# Designing a nanobody against a Bola-like protein

The target is a Bola-like protein from Basidiomycota: MAIDTTQLEAAIRNAIPVAHLEIEDQSSGCGESYAIILVSPAFEGKNTLARHRMVNEMLKNEIAQMHAFSQVCLYLP

The starting nanobody, numbered sequentially along its chain: EVQLVESGGGLVQPGRSLTLSCAASGFTISGYVMGWYRQAPGKQRELVAAIGRRSPFYADSVKGRFTISRDNAKNSIYLQMNSLRPEDTALYYCAAIDRRNPDIDYWGQGTQVTVSS

Structure prediction before any mutation:
Amino acid sequence: MAIDTTQLEAAIRNAIPVAHLEIEDQSSGCGESYAIILVSPAFEGKNTLARHRMVNEMLKNEIAQMHAFSQVCLYLP
Amino acid sequence: EVQLVESGGGLVQPGRSLTLSCAASGFTISGYVMGWYRQAPGKQRELVAAIGRRSPFYADSVKGRFTISRDNAKNSIYLQMNSLRPEDTALYYCAAIDRRNPDIDYWGQGTQVTVSS
């Protein structure tokens, strides 16, 4: 079962303040693999691993519906 | 051998412009989120601008003054810096971030920008 980009975007925006967000379906539109670029003020003071753990927890239900998920999580001052 | 080589830094007066270049070799930048970071003396390194596949994004302090661009054919990124201020003084680094392995994979050695009257 697949998740669409609208559902994924809504889940992200509900969970974290978003300064910039890009969502790419890497499965040619099948909704099975996503890569995101997420920029958030909530990442201030967190290293890459901490940011990724935070996102993985907040999106665990959505990620469970995918084959693959990758993320670039950035803080812009 | 993988390299990112920055160039274009220098000493300029406030209000002037500079263009930084970053040439990549040993890998193809098209698969990466490319970014410019800077580090001023006594401060932590901070992201200034980045570009993924499509949209660039910028720190608030440089919005409207700096423009990042990507030229995949030349395997390079650029930072056009306009209306430079003394607080922009820093060592500027080019970086490549692999979306699959979230650590910053590659750093350049940096190019110095000094804005002083």

All structures and outcomes here are computed predictions, and none has been tested by experiment.

## CDR3 and CDR1 around target V72

Q: In the binder's CDR3, R99 forms a salt bridge with target E24 and rests on V72, while D103 grazes target T48. What follows from R to Y at position 99 with D to E at position 103?

A: The predicted effect is positive, and both mutations carry forward. Y99 lies against target A35 and V72, and E103 brushes L49. An aromatic ring may suit this nonpolar strand surface, though neither mutation is tested alone.

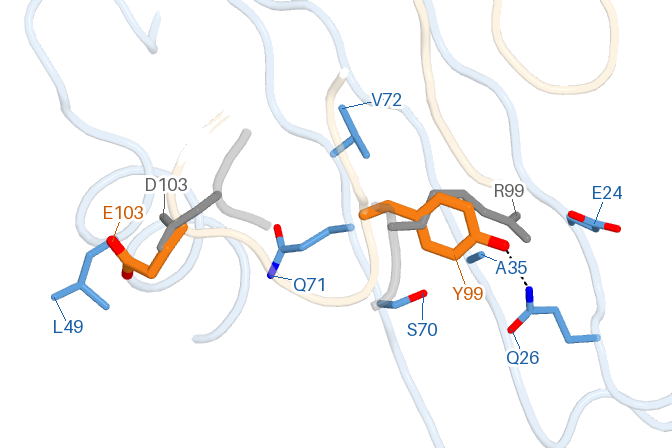
R to Y at 99 and D to E at 103, with old side chains gray, new ones orange and target residues, including E24, A35, L49 and V72, blue. Throughout, dashed lines are the polar contacts of just the one model drawn; the text counts only contacts that most of the models share.

Q: Binder I97 in CDR3 sits against target V72 and L74. How does I to L at position 97 compare with the best design so far?

A: This mutant has a negative predicted effect, so I97 stays. Leucine reaches the same residues, and binder Y99 adds target Q71. These contacts do not explain the decline.

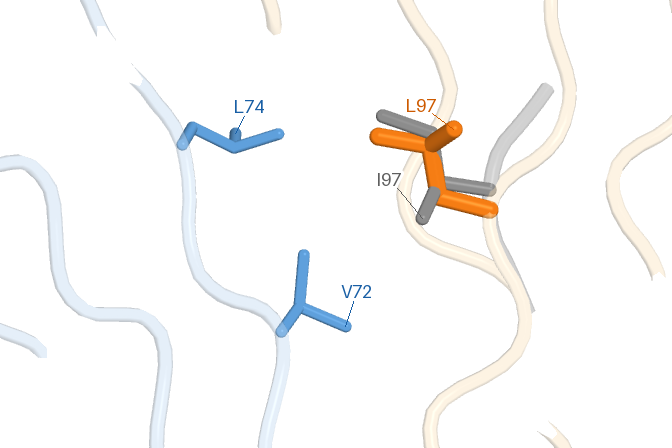
I to L at 97, beside target V72 and L74.

Q: In CDR1, binder V33 touches target I37 and V72. What does V to E at position 33 do?

A: Its predicted effect is strongly negative, and valine is kept. The mutant cannot be placed on the target with confidence. Burying a charged carboxylate against nonpolar side chains is probably costly.

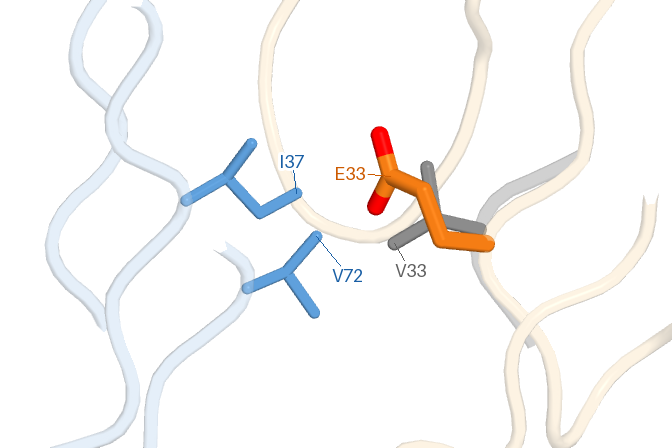
V to E at 33, overlaid on the earlier design's pose near target I37 and V72.

Q: Binder V33 meets target I37 and V72, and P56 in CDR2 skims target H20. What about V to L at position 33 with P to S at position 56?

A: The pair is dropped, as the predicted effect is negative. L33 keeps both partners, while S56 has no lasting contact. Binder R53 stops packing against target E24, and framework D60 gains a backbone hydrogen bond to target P77. Leucine may be too bulky, but serine could also be responsible.

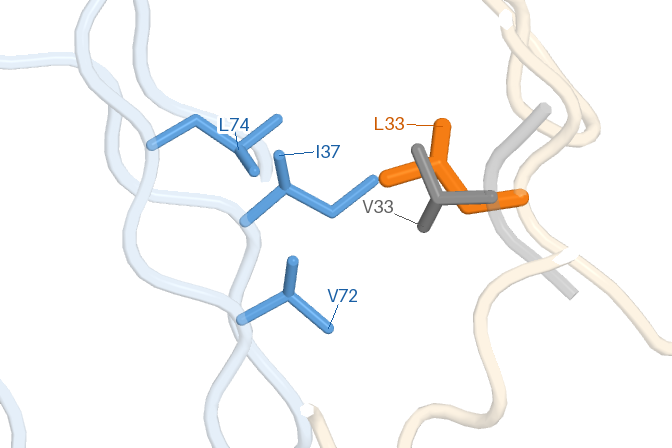
V to L at 33, with target I37, V72 and L74.

## The helix at H52 and the strand at H20 and E22

Q: Binder P102 in CDR3 leans on H52 of a target helix. What comes of P to S at position 102?

A: The predicted effect is neutral, and proline remains. Serine hydrogen-bonds to target H52 and the backbone of Q71 and C73. Binder F57, D60 and E103 gain contacts, but I97 and Y99 leave target V72, so gains and losses may cancel.

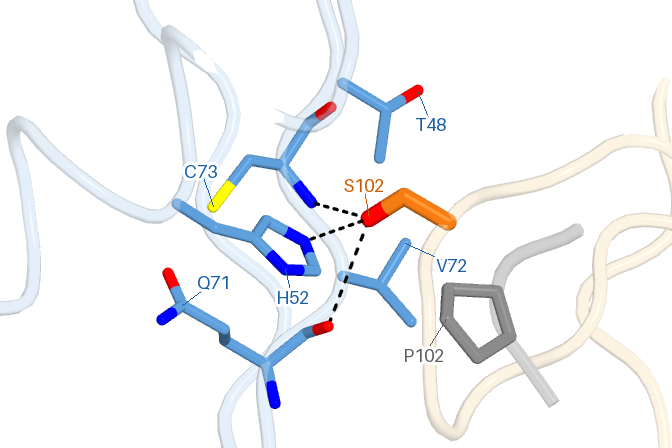
P to S at 102 near target H52, Q71 and C73, with the old binder overlaid on the new pose.

Q: In CDR2, binder R54 rests against target E22, and S55 makes a backbone hydrogen bond to it. How does R to K at position 54 with S to R at position 55 fare?

A: With an essentially neutral predicted effect, neither mutation is kept. K54 still touches target E22, while R55 gives up the hydrogen bond and lies against H20, plausibly an even trade.

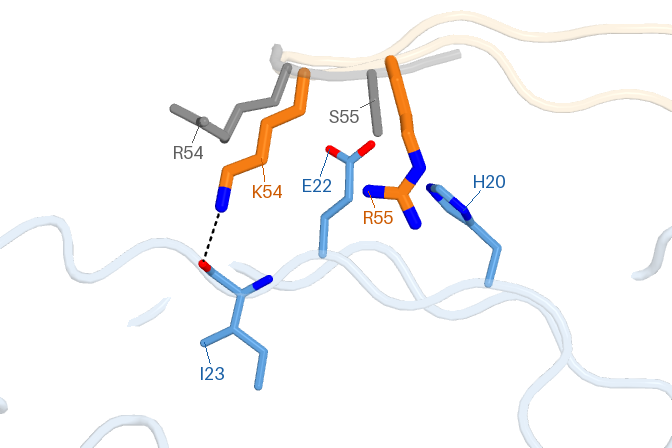
R to K at 54 and S to R at 55, beside target H20, E22 and I23.

Q: Binder P102 still lies on target H52. What happens with P to N at position 102?

A: The predicted effect is negative, so proline stays. Asparagine keeps the H52 contact and hydrogen-bonds to the backbone of target Q71, while binder F57 and D60 add contacts. Nothing in these gains accounts for the outcome.

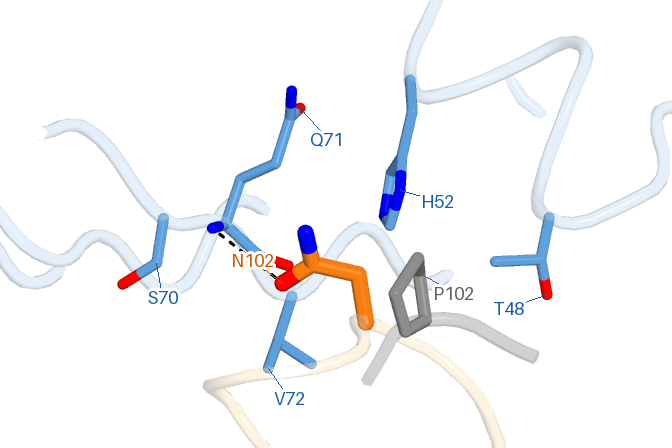
P to N at 102, with target T48, H52 and Q71.

Q: Binder F57 in CDR2 covers target H20, I37, V39 and L74. What does F to V at position 57 change?

A: The predicted effect comes out neutral, and F57 is retained. Valine touches target H20 and L76. Binder S55 loses its backbone bond to target E22, while D60 gains one to P77. The position appears to tolerate a smaller nonpolar group.

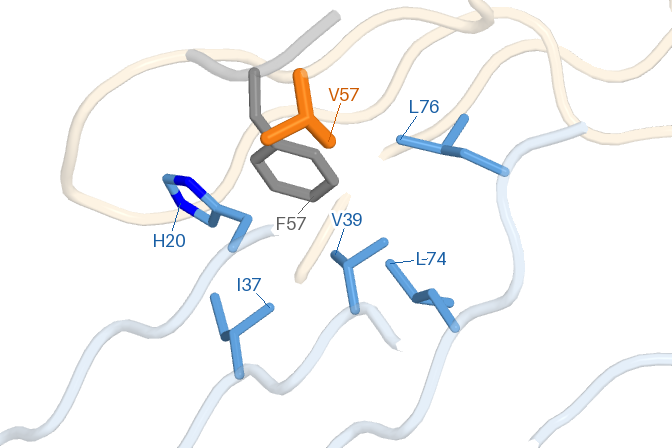
F to V at 57, among target H20, I37, V39, L74 and L76.

Q: Binder P56 makes only glancing contact with target H20. What is the result of P to A at position 56?

A: A positive predicted effect makes this the best design so far. Alanine has no steady target contact, but binder R54 and D60 gain backbone hydrogen bonds to target E22 and P77, respectively. Binder Y99 gains target I36, and F57 loses L74. Removing proline's ring may let CDR2 settle better against the strand.

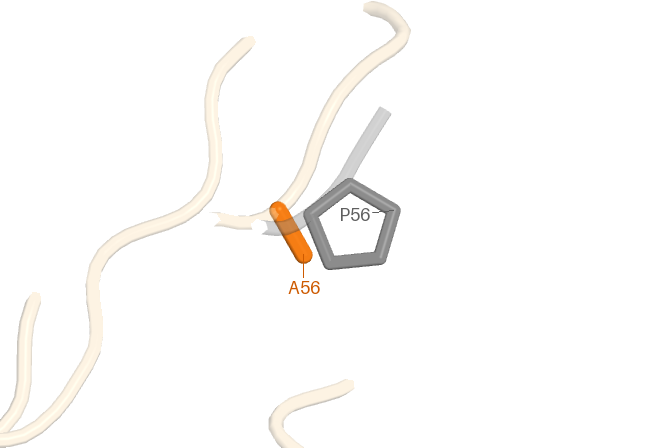
P to A at binder position 56.

## The strand surface at L74 and its surroundings

Q: Binder I97 now rests on target V72. How does I to R at position 97 turn out?

A: The predicted effect is neutral, leaving isoleucine in place. Arginine lies along target V72 and L74 but approaches the like charge of target R51. Binder S55 and F57 gain contacts, while E46, R54 and A59 lose some. Arginine's hydrocarbon stem may replace isoleucine's packing, with repulsion offsetting any gain.

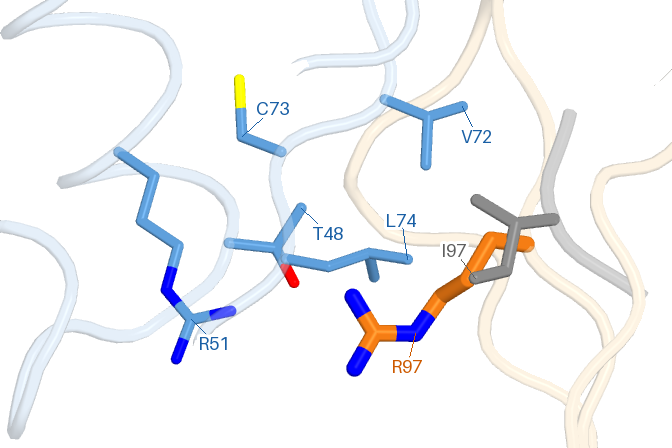
I to R at 97, near target R51, V72 and L74.

Q: Binder A50 in CDR2 just reaches target L74. What follows from A to W at position 50?

A: Here the predicted effect is strongly negative, and alanine stays. No reliable arrangement of the complex emerges. There is probably too little room for tryptophan's double ring.

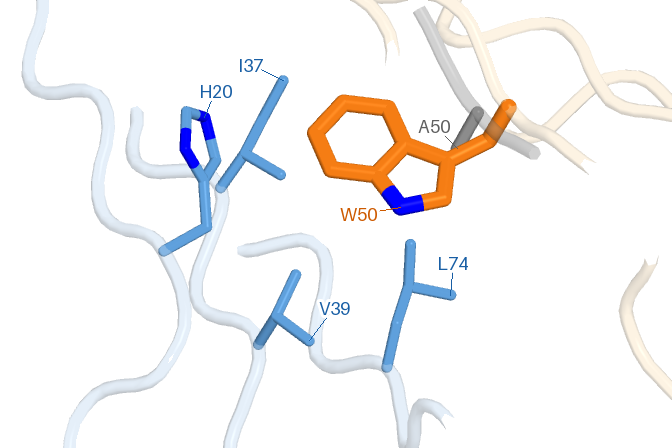
A to W at 50, with target H20, I37, V39 and L74.

## CDR2 and CDR3 at target E22 and T48

Q: Binder R54 packs against target E22, bonds to it through the backbone and hydrogen-bonds to the backbone of I23; P102 touches target T48 and H52. What about R to L at position 54 with P to A at position 102?

A: Together they have a negative predicted effect and are set aside. L54 keeps the E22 contacts but not the I23 bond, and A102 keeps only H52. Binder Y99 loses target I36 and a backbone bond with Q71. Losing proline may loosen CDR3, although the mutations are not separated.

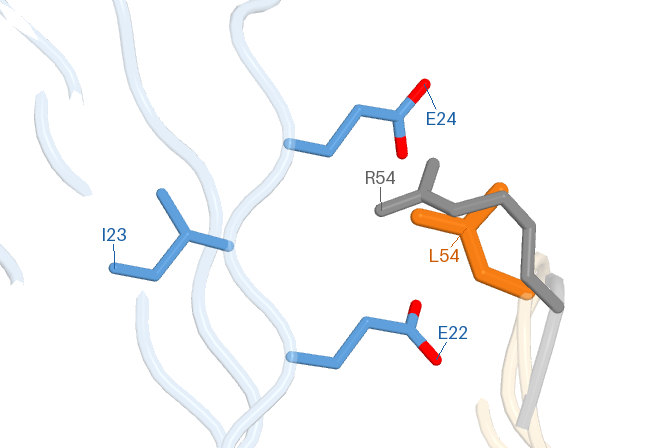
R to L at 54, beside target E22, I23 and E24.

Q: Binder G52 in CDR2 lightly contacts target E22 and I37, while P102 sits on T48 and H52. What do G to H at position 52 and P to Y at position 102 bring?

A: Their predicted effect is negative, so neither carries forward. The new histidine hydrogen-bonds to target E22 and touches I37, but binder R53 loses packing and R54 loses hydrogen bonds. Y102 only grazes target T48 and H52. Either larger side chain could be displacing its loop.

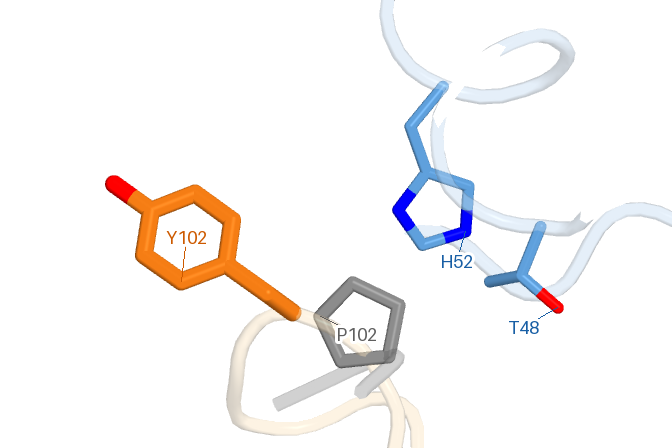
P to Y at 102, with target T48 and H52.

Q: Binder R54 engages target E22 and I23, whereas D105 in CDR3 has no stable partner on the target. How does R to L at position 54 fare with D to E at position 105?

A: The predicted effect is positive, and both join the best design so far. L54 keeps the backbone bond to target E22 and lies against E22 and E24, while E105 hydrogen-bonds to T48. Binder S55 gains a bond to target H20 and F57 regains L74, although E46, A59 and D60 release P77. Glutamate's extra reach may help, but with L54 tested only in pairs, the credit is uncertain.

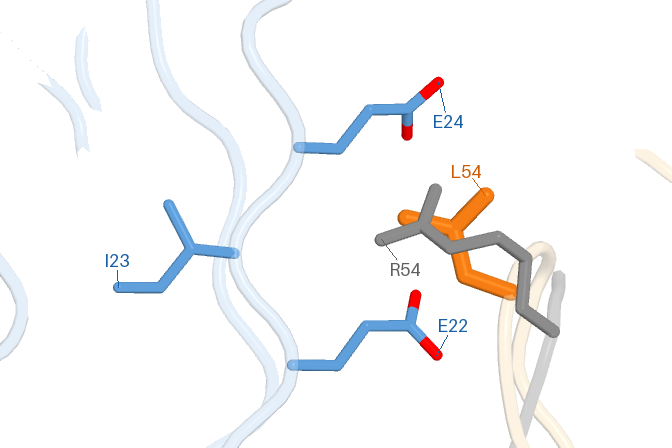
R to L at 54, next to target E22, I23 and E24.

Q: Binder D98 in CDR3 makes no consistent target contact. What does D to S at position 98 do?

A: Aspartate stays, since the predicted effect is neutral. Serine merely brushes target V72, which suggests that this position contributes little.

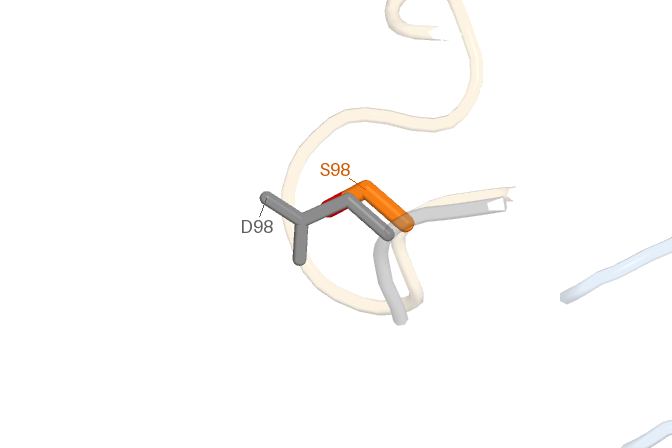
D to S at binder position 98.

Q: Binder R53 in CDR2 forms a salt bridge with target E24, and P102 rests on H52. What results from R to S at position 53 with P to F at position 102?

A: The predicted effect is strongly negative, and both are discarded. S53 hydrogen-bonds to target E22 and E24, and F102 spreads over T48, L49 and H52. Binder E46 and Y99 gain contacts, but S55 loses target H20 and F57 loses L74. The missing salt bridge, a shift forced by the ring, or both could be responsible.

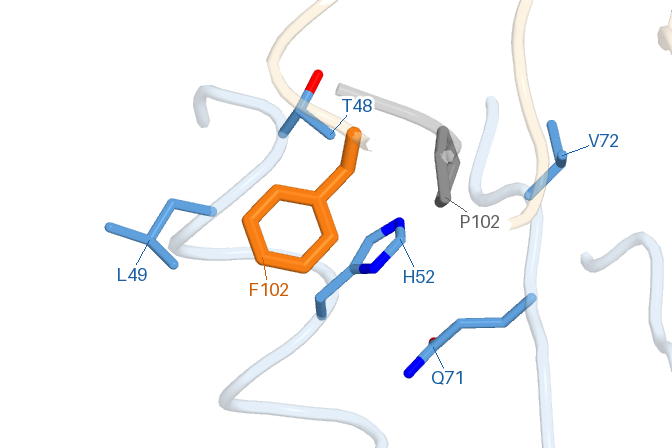
P to F at 102, near target T48, L49 and H52.

## The whole interface

The best design overall: EVQLVESGGGLVQPGRSLTLSCAASGFTISGYVMGWYRQAPGKQRELVAAIGRLSAFYADSVKGRFTISRDNAKNSIYLQMNSLRPEDTALYYCAAIDYRNPEIEYWGQGTQVTVSS

It carries L54, A56, Y99, E103 and E105. Relative to the start, the predicted effect is strongly positive, with moderate confidence in the modelled interface.

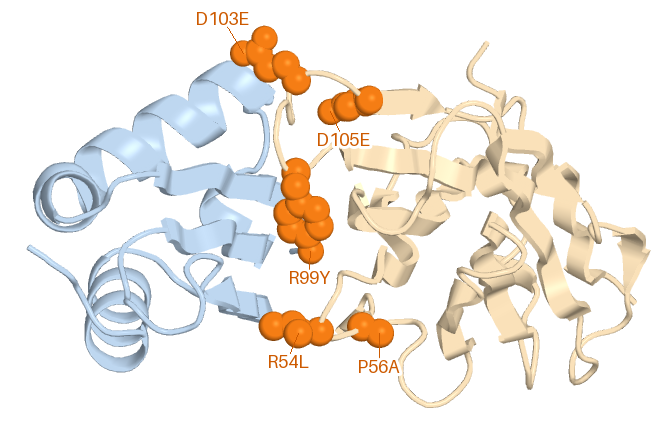
The final complex, with the target pale blue, the binder pale orange and side chains that differ from the start as orange spheres.

The predictions favor nonpolar cover for the target's strands around I37, V72 and L74, supplied by binder V33, framework L47, F57, I97 and Y99. Position 57 tolerates valine, and position 97 tolerates arginine but fares worse with leucine.

Along target H20, E22 and E24, the favored design has a salt bridge from binder R53, hydrogen bonds from S55 and the L54 backbone, and alanine in place of proline at 56. At the helix, it sets compact P102 against target H52 and glutamates 103 and 105 against T48, though both glutamates arrive in paired mutations.

The predictions argue against a negative charge at binder position 33, a bulky ring at 50 and asparagine at 102. Less certainly, because these changes come in pairs, they also disfavor aromatic rings at 102, larger residues at 33 and 52, and removal of R53.